# Exploring nanobody substitutions against a DUF4327 protein

The target is the DUF4327 domain-containing protein of Cyanobacterium aponinum.

Target sequence: MPRKQVIHPMVKLQQKVSSLVNSQIISPDDSIGKIALLFGSDWAFLKSELISFGFSMQDPVRDLLVVQKWDD

Starting nanobody, numbered sequentially rather than by an antibody scheme: QVQLQESGGGLVQAGGSLRLSCAAAGRTSSIRRMGWFRQAPGKEREFVGTMNLVRGSTYYADSVKGRFIISRDNAKNTVYLQMNSLKPEDTAVYYCAAMVRTSSGVYTSRYWGQGTQVTVSS

Here is the predicted structure of the unmutated complex.
Amino acid sequence: MPRKQVIHPMVKLQQKVSSLVNSQIISPDDSIGKIALLFGSDWAFLKSELISFGFSMQDPVRDLLVVQKWDD
Amino acid sequence: QVQLQESGGGLVQAGGSLRLSCAAAGRTSSIRRMGWFRQAPGKEREFVGTMNLVRGSTYYADSVKGRFIISRDNAKNTVYLQMNSLKPEDTAVYYCAAMVRTSSGVYTSRYWGQGTQVTVSS
Repeated sequence: MPRKQVIHPMVKLQQKVSSLVNSQIISPDDSIGKIALLFGSDWAFLKSELISFGFSMQDPVRDLLVVQKWDD
Repeated sequence: QVQLQESGGGLVQAGGSLRLSCAAAGRTSSIRRMGWFRQAPGKEREFVGTMNLVRGSTYYADSVKGRFIISRDNAKNTVYLQMNSLKPEDTAVYYCAAMVRTSSGVYTSRYWGQGTQVTVSS
């Protein structure tokens, strides 16, 4: 089976959040937990992944956006 | 380079208690948080609880609040999960995790233990 290019889930999250910041829908200073409503049913998975990389829901969105490498 | 070793899993009757341990080795001074996750057969791995090793604060999934308690020893290289009032729904492989981030925040990594089986019989 040929290998597909798959965007890392955390990179995909960063891209969406960056778009929301650029459109001024959210602020880089908003807590990560405050964006939950924007992700609907995907949030349970995304929250668990963020926690497993050491984020808390009180961390600012800026901390998510600064990550350049997700090592697992 | 962080190595994690879980212990303390086993078989326990509903209503019982069990204490899991996770010992960290290697570059332990870089660990910012440690936590517990679990995976039941046919389900996705789910968050159980974490501890901020700098501040000592804890955070738990709703399904375990009031029943599970994370603690650490004074050396801060070992965390524990005290599981009380166990239910058959708590049956899973329990994984310890350690979370490392650089001071700049541009590089983040996570490390997993091998897992320890907890089985809660009715």

Every structure here is predicted, and every binding verdict is computed from those structures rather than measured.

## Tyrosine in place of Gly105, isoleucine in place of Val106, tryptophan in place of Arg110

In the binder's CDR3 loop, Gly105 grazes the target's Val66 and Val67, while Val106 pairs backbones with its Gln68 and Lys69. Arg110 forms salt bridges with the target's Glu49 and Asp72 and hydrogen-bonds to Ser52. How does this candidate look for binding?

Prediction: Poor; binding deteriorates sharply. No reliable complex emerges. Losing the salt bridges is a plausible cause, though the substitutions cannot be separated.

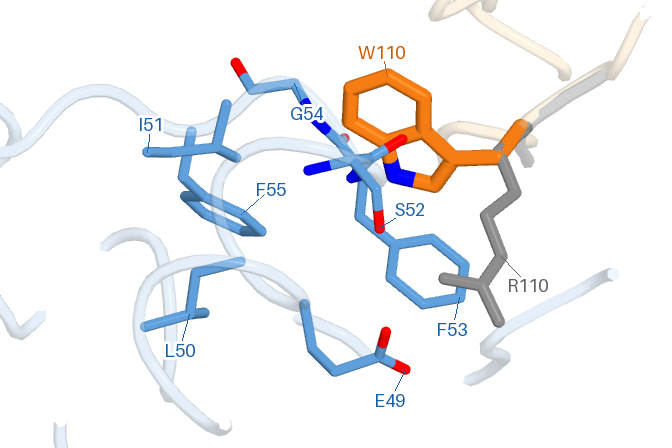
Tryptophan (orange) in place of Arg110 (gray), overlaid on the earlier pose, with the target's Glu49, Ser52 and Phe53 in blue. Throughout, dashed lines are the polar contacts of just the one model drawn; some don't hold up in repeat predictions, and the text doesn't count them.

## Leucine in place of Met99, tyrosine in place of Arg101, glycine in place of Ser104

In CDR3, Met99 rests against the target's Ser52 to Gly54, Arg101 meets its Phe55, and Ser104 skims its Val66. Could these substitutions give a tighter hold?

Prediction: No, a much looser hold. The model cannot place this binder with confidence, so the cause stays open.

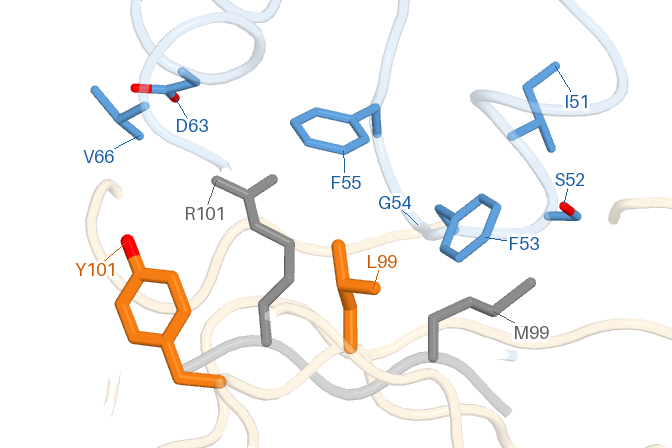
Leucine 99 and tyrosine 101 with the target's Ser52, Phe53 and Phe55.

## Glycine in place of Val106

Besides its backbone pairing, Val106 leans on the target's Gln68. Is the binder improved by removing this side chain?

Prediction: It appears not; binding worsens. The backbone hydrogen bonds survive, but the Gln68 packing goes. In this version of the loop, that contact or valine's stiffness may help.

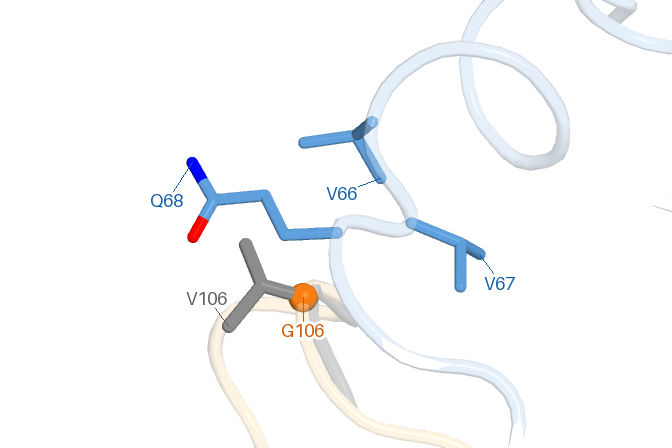
Glycine in place of Val106, with the target's Val66 to Gln68.

## Tryptophan in place of Ser104, threonine in place of Val106, tyrosine in place of Arg110

Ser104 sits by the target's Val66, Val106 against its Gln68, and Arg110 bridges its Glu49 and Asp72. What is the effect on binding?

Prediction: Strongly negative. No dependable pose is found. The loss of Arg110 is again a suspect, though not an isolated one.

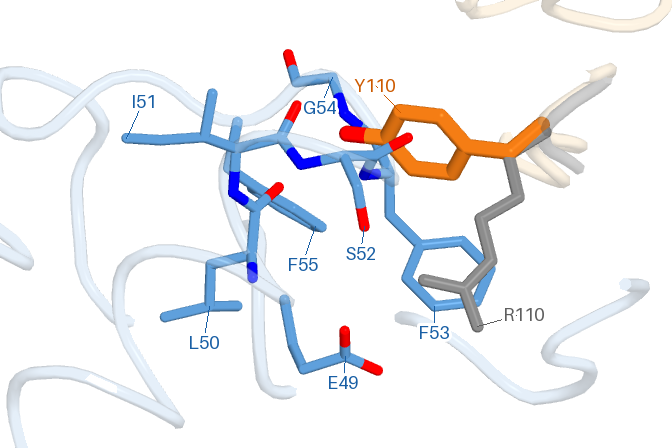
Tyrosine in place of Arg110, overlaid on the earlier pose, with the target's Glu49, Ser52 and Phe53.

## Asparagine in place of Arg101

Arg101 lies against the target's Phe55. If the binder carried asparagine here, would binding get stronger?

Prediction: No, it would weaken. Asparagine only brushes the target's Phe53, and probably lacks the reach or charge this position favors.

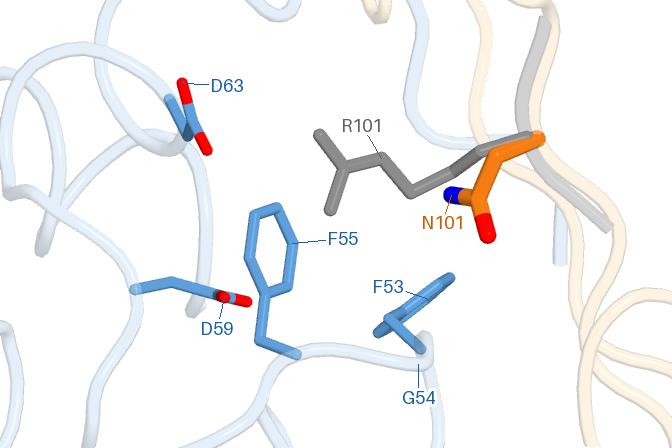
Asparagine in place of Arg101, with the target's Phe53, Phe55 and Asp63.

## Glycine in place of Val106, valine in place of Tyr107, isoleucine in place of Thr108

Val106 touches the target's Gln68, and Tyr107 its Lys69 and Asp71. Thr108 meets the target's Trp70, hydrogen-bonds to the Phe53 backbone, and pairs backbones with Lys69 and Asp71. Is binding gained or reduced?

Prediction: Gained, by a wide margin. All three substitutions carry forward as the current lead.

Ile108 keeps the backbone pairing and nestles among the target's Phe53, Phe55, Val67 and Trp70. Val107 retains the Lys69 contact but not Asp71. In the binder's framework, Trp112 gains a hydrogen bond to the target's Asp72, while Phe37 and Phe47 let go of its Ile51.

Filling a greasy pocket with isoleucine is an attractive explanation, since burying nonpolar surface shields it from water. Glycine 106 alone was unfavorable, but the changes at 107 and 108 are never tested separately.

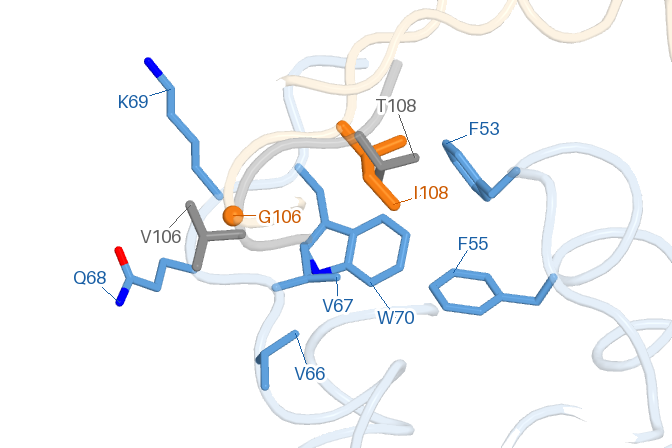
Isoleucine 108 and glycine 106 with the target's Phe53, Phe55, Val67, Gln68 and Trp70.

## Valine in place of Gly106

Gly106 holds the target's Gln68 and Lys69 through backbone hydrogen bonds. How does restoring valine look?

Prediction: Unremarkable, with binding about unchanged. The Gln68 packing returns, but seems dispensable in the remodelled loop. Glycine stays.

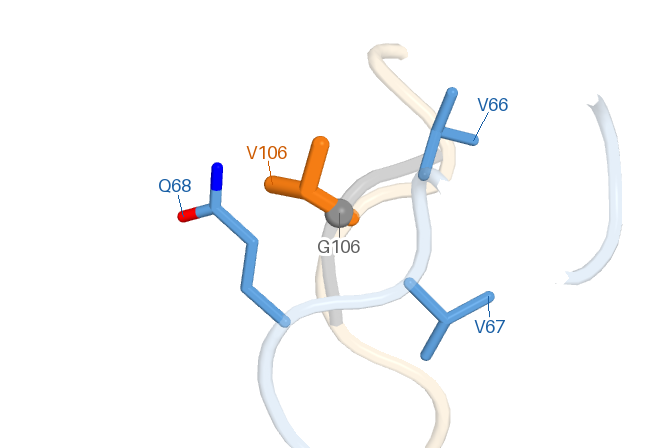
Valine in place of Gly106, with the target's Val66 to Gln68.

## Glycine in place of Val54

The binder's Val54, in CDR2, has no lasting contact with the target. Could glycine tighten the hold?

Prediction: Yes, a tighter hold, and this candidate becomes the current lead. Glycine makes no steady contact either, and Arg101 eases away from the target's Phe55. The contacts do not explain the gain.

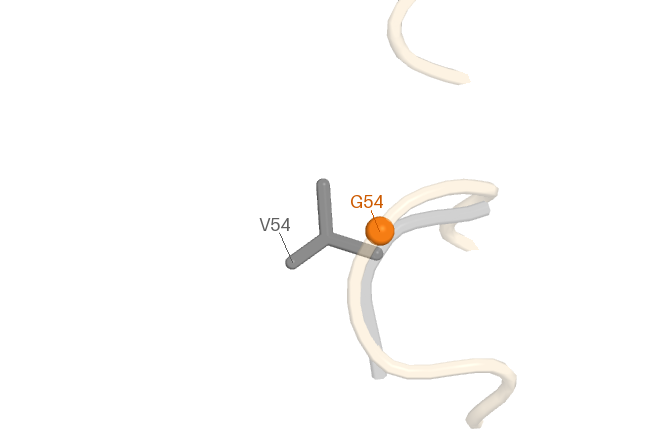
Glycine in place of the binder's Val54, with no target residue near enough to draw.

## Leucine in place of Arg101

Arg101 now only skims the target's Phe55, Asp63, Val66 and Val67. Is the binder improved by leucine?

Prediction: It appears not; binding worsens greatly. Leucine makes no stable contact. Like asparagine, it is shorter and uncharged, suggesting that reach or attraction to Asp63 matters.

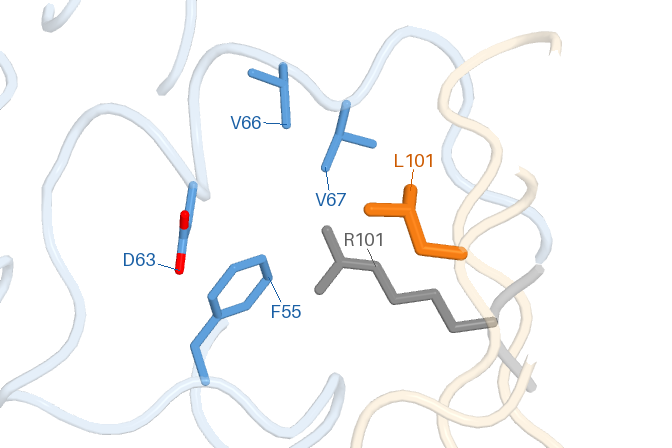
Leucine in place of Arg101, with the target's Phe55, Asp63, Val66 and Val67.

## Tyrosine in place of Arg110

Arg110 bridges the target's Glu49 and Asp72, hydrogen-bonds to its Ser52, and lies against its Phe53. What is the effect of tyrosine alone?

Prediction: Strongly negative. This single substitution leaves no trustworthy pose. A neutral ring cannot form salt bridges, which likely explains why it fails between acidic residues.

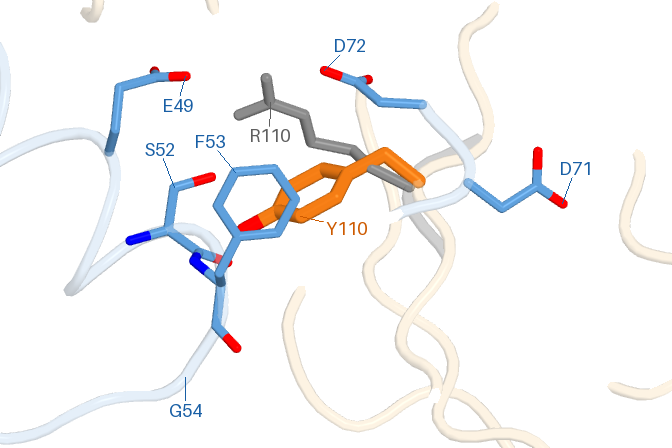
Tyrosine in place of Arg110, overlaid on the earlier pose, with the target's Glu49, Ser52 and Asp72.

## Histidine in place of Arg33

Arg33, in CDR1, touches the target's Ile51 and hydrogen-bonds to its backbone. Would histidine make binding stronger?

Prediction: No, it would stay about the same, so arginine remains. Histidine meets the target's Gly54 instead. The binder's Phe37 and Phe47 reach the target's Ser52, and its Thr50 reaches Ile51, perhaps compensating.

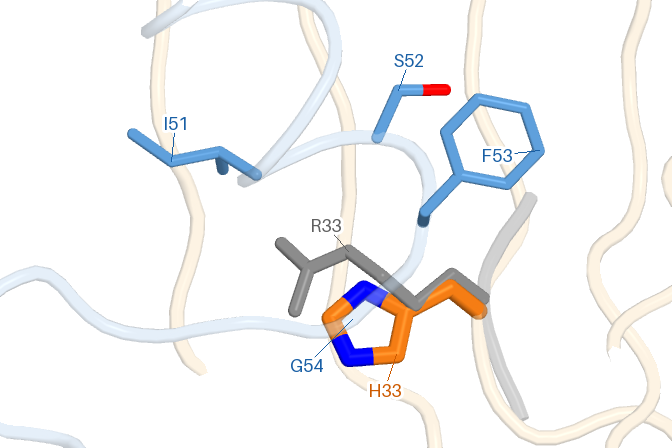
Histidine in place of Arg33, with the target's Ile51 to Gly54.

## Lysine in place of Arg101

Arg101 sits loosely beside the target's Phe55 and Asp63. Is binding gained or reduced with lysine?

Prediction: Neither; it is essentially unchanged, and arginine stays. Lysine just grazes the target's Gly54, and the binder's Ser109 loses its Asp71 contact. Succeeding where asparagine and leucine fall short, lysine suggests that a long, positive side chain is what counts.

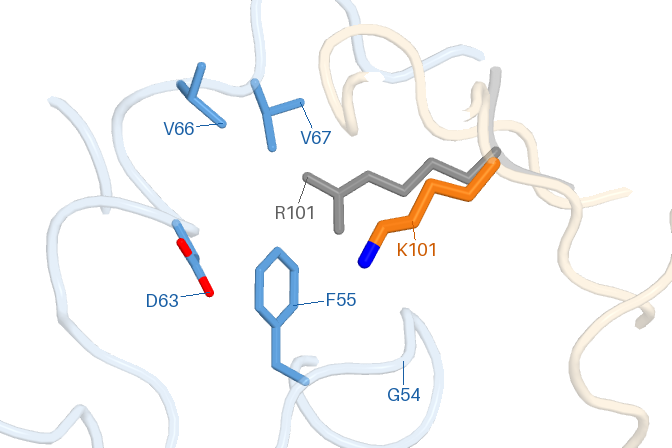
Lysine in place of Arg101, with the target's Gly54, Phe55 and Asp63.

## Glycine in place of Tyr59

Tyr59, in CDR2, lies across Lys47 and Ile51 on a target helix. How does glycine look?

Prediction: Poor; binding deteriorates sharply. Both contacts vanish, and a new one between the binder's Phe37 and the target's Ser52 does not make up for them. The broad ring probably provides important cover for this helix.

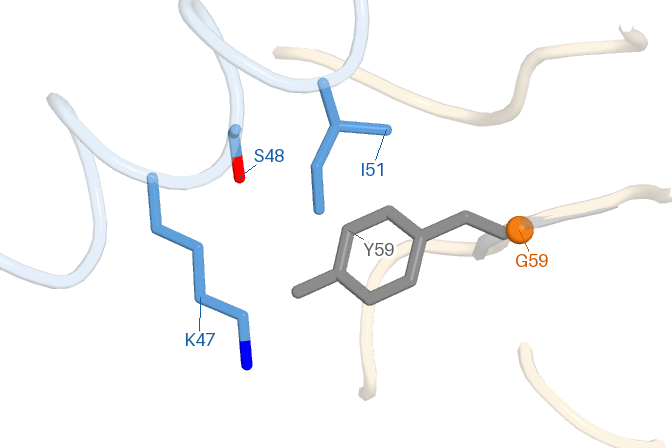
Glycine in place of Tyr59, with the target's Lys47, Ser48 and Ile51.

## Aspartate in place of Tyr59

Tyr59 contacts the target's Ile51 and positively charged Lys47. Could an acidic side chain give a tighter hold?

Prediction: No, a much looser hold. Aspartate forms no salt bridge or other steady contact. Framework contacts shift, and the binder's Arg33 and Trp112 lose their hydrogen bonds. Opposite charge seems no substitute for the ring.

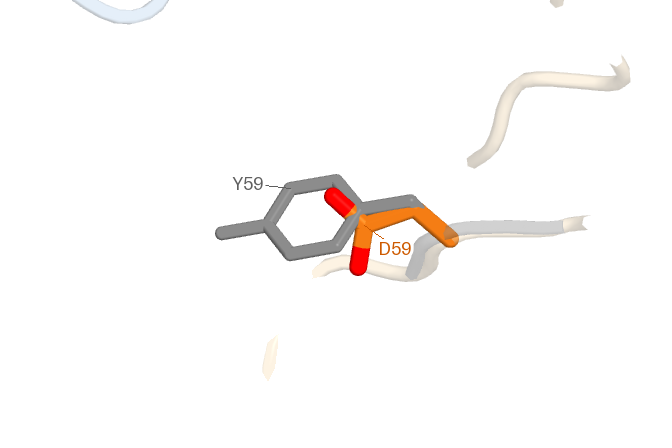
Aspartate in place of Tyr59, with the old binder overlaid on the new pose and no target residue near enough to draw.

## Arginine in place of Tyr59

Tyr59's ring covers the target's Lys47 and Ile51. Is the binder improved by a long, basic side chain there?

Prediction: It appears not; binding worsens greatly. Arginine only brushes the target's Gln58, Arg33 switches its hydrogen bond to the target's Gly54, and Trp112 loses its bond to Asp72. Length alone apparently cannot replace tyrosine's packing.

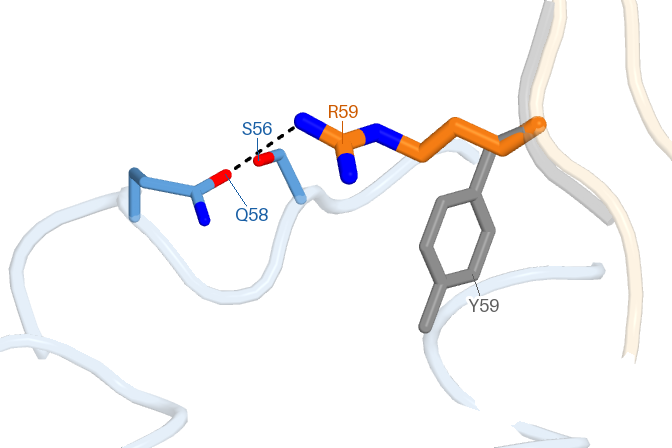
Arginine in place of Tyr59, with the old binder overlaid on the new pose, near the target's Ser56 and Gln58.

## Tyrosine in place of Arg33, isoleucine in place of Ser109, glutamine in place of Arg110

Arg33 holds the target's Ile51, Ser109 touches its Asp71, and Arg110 bridges its Glu49 and Asp72. What is the combined effect?

Prediction: Strongly negative. The binder has no convincing placement. Glutamine lacks the charge for salt bridges, though the other substitutions may contribute.

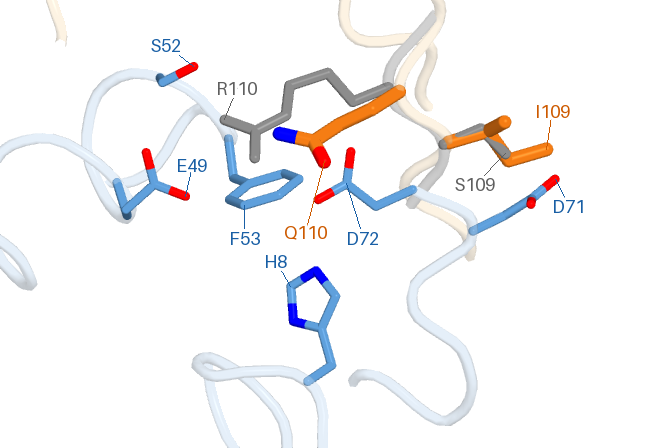
Glutamine 110 and isoleucine 109, overlaid on the earlier pose, with the target's Glu49, Asp71 and Asp72.

## Phenylalanine in place of Arg33, tryptophan in place of Ile108, lysine in place of Arg110

Arg33 meets the target's Ile51, Ile108 occupies its hydrophobic pocket, and Arg110 pairs with its Glu49 and Asp72. Would this candidate bind more strongly?

Prediction: No, it would weaken greatly, with no reliable pose. Tryptophan may overfill the pocket, or lysine may miss arginine's hydrogen-bonding geometry; no substitution can be singled out.

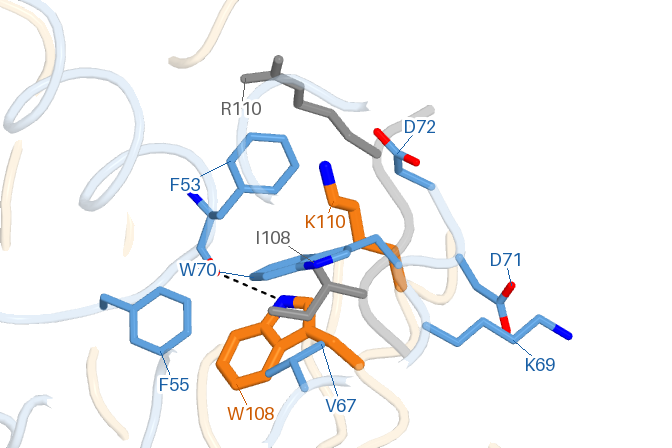
Tryptophan 108 and lysine 110 with the target's Phe53, Phe55, Trp70 and Asp72.

## Tryptophan in place of Arg33, glutamine in place of Val107, asparagine in place of Ser109

These binder residues touch the target's Ile51, Lys69 and Asp71, respectively. Is binding gained or reduced?

Prediction: Greatly reduced. Trp33 trades Ile51 for the target's Ser52 and Gly54, while Gln107 and Asn109 keep their partners. Arg101 even gains contacts with the target's Phe55 and Asp63, so the contacts do not readily explain the drop.

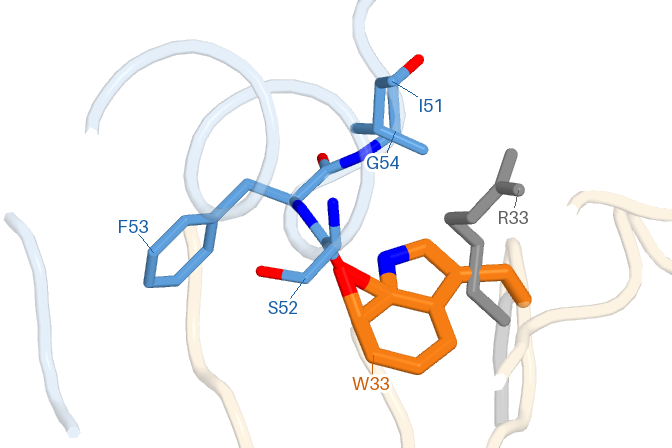
Tryptophan in place of Arg33, with the target's Ile51 to Gly54.

## Leucine in place of Tyr59, leucine in place of Arg101, arginine in place of Gly106

Tyr59 covers the target's Lys47 and Ile51, Arg101 hovers near its Asp63, and Gly106 pairs with its Gln68 and Lys69. How does this candidate look?

Prediction: Poor; binding deteriorates sharply. Leu59 keeps only Ile51, Leu101 has no steady partner, and Arg106 adds packing against Gln68. Leucine 101 was very costly alone and could account for the loss.

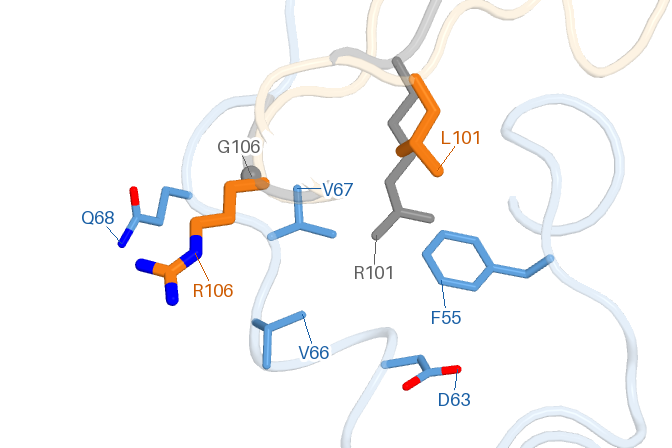
Arginine 106 and leucine 101 with the target's Phe55, Asp63 and Gln68.

## The final design

The best candidate carries glycine in place of Val54, glycine in place of Val106, valine in place of Tyr107 and isoleucine in place of Thr108. It is predicted to bind far better than the starting nanobody, with a confidently modelled interface.

Final sequence: QVQLQESGGGLVQAGGSLRLSCAAAGRTSSIRRMGWFRQAPGKEREFVGTMNLGRGSTYYADSVKGRFIISRDNAKNTVYLQMNSLKPEDTAVYYCAAMVRTSSGGVISRYWGQGTQVTVSS

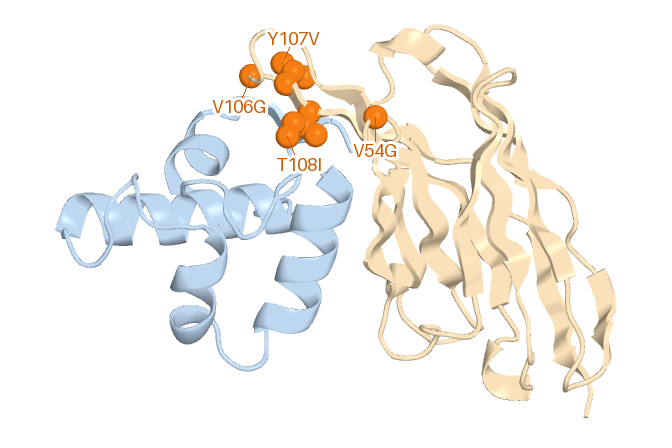
The final complex, with the target pale blue, the binder pale orange and the changed side chains as orange spheres.

## What this target wants from a binder

The predictions favor a CDR3 that pairs its backbone with the target's Gln68, Lys69 and Asp71. Along it, they favor isoleucine at binder position 108, in the pocket of Phe53, Phe55, Val67 and Trp70, although that gain arrives together with valine 107 and glycine 106. In this setting, glycine or valine serves at 106.

They also favor arginine at 110 for the target's Glu49 and Asp72, tyrosine at 59 over its Lys47 and Ile51, and arginine or lysine at 101. Position 33 accepts arginine or histidine, and glycine helps at 54 for reasons unexplained.

Avoid giving up Arg110, putting glycine or a charged residue at 59, or using shorter, neutral side chains at 101. Phenylalanine, tyrosine and tryptophan at 33, and tryptophan at 108, appear only in unfavorable combinations, so their individual effects remain uncertain.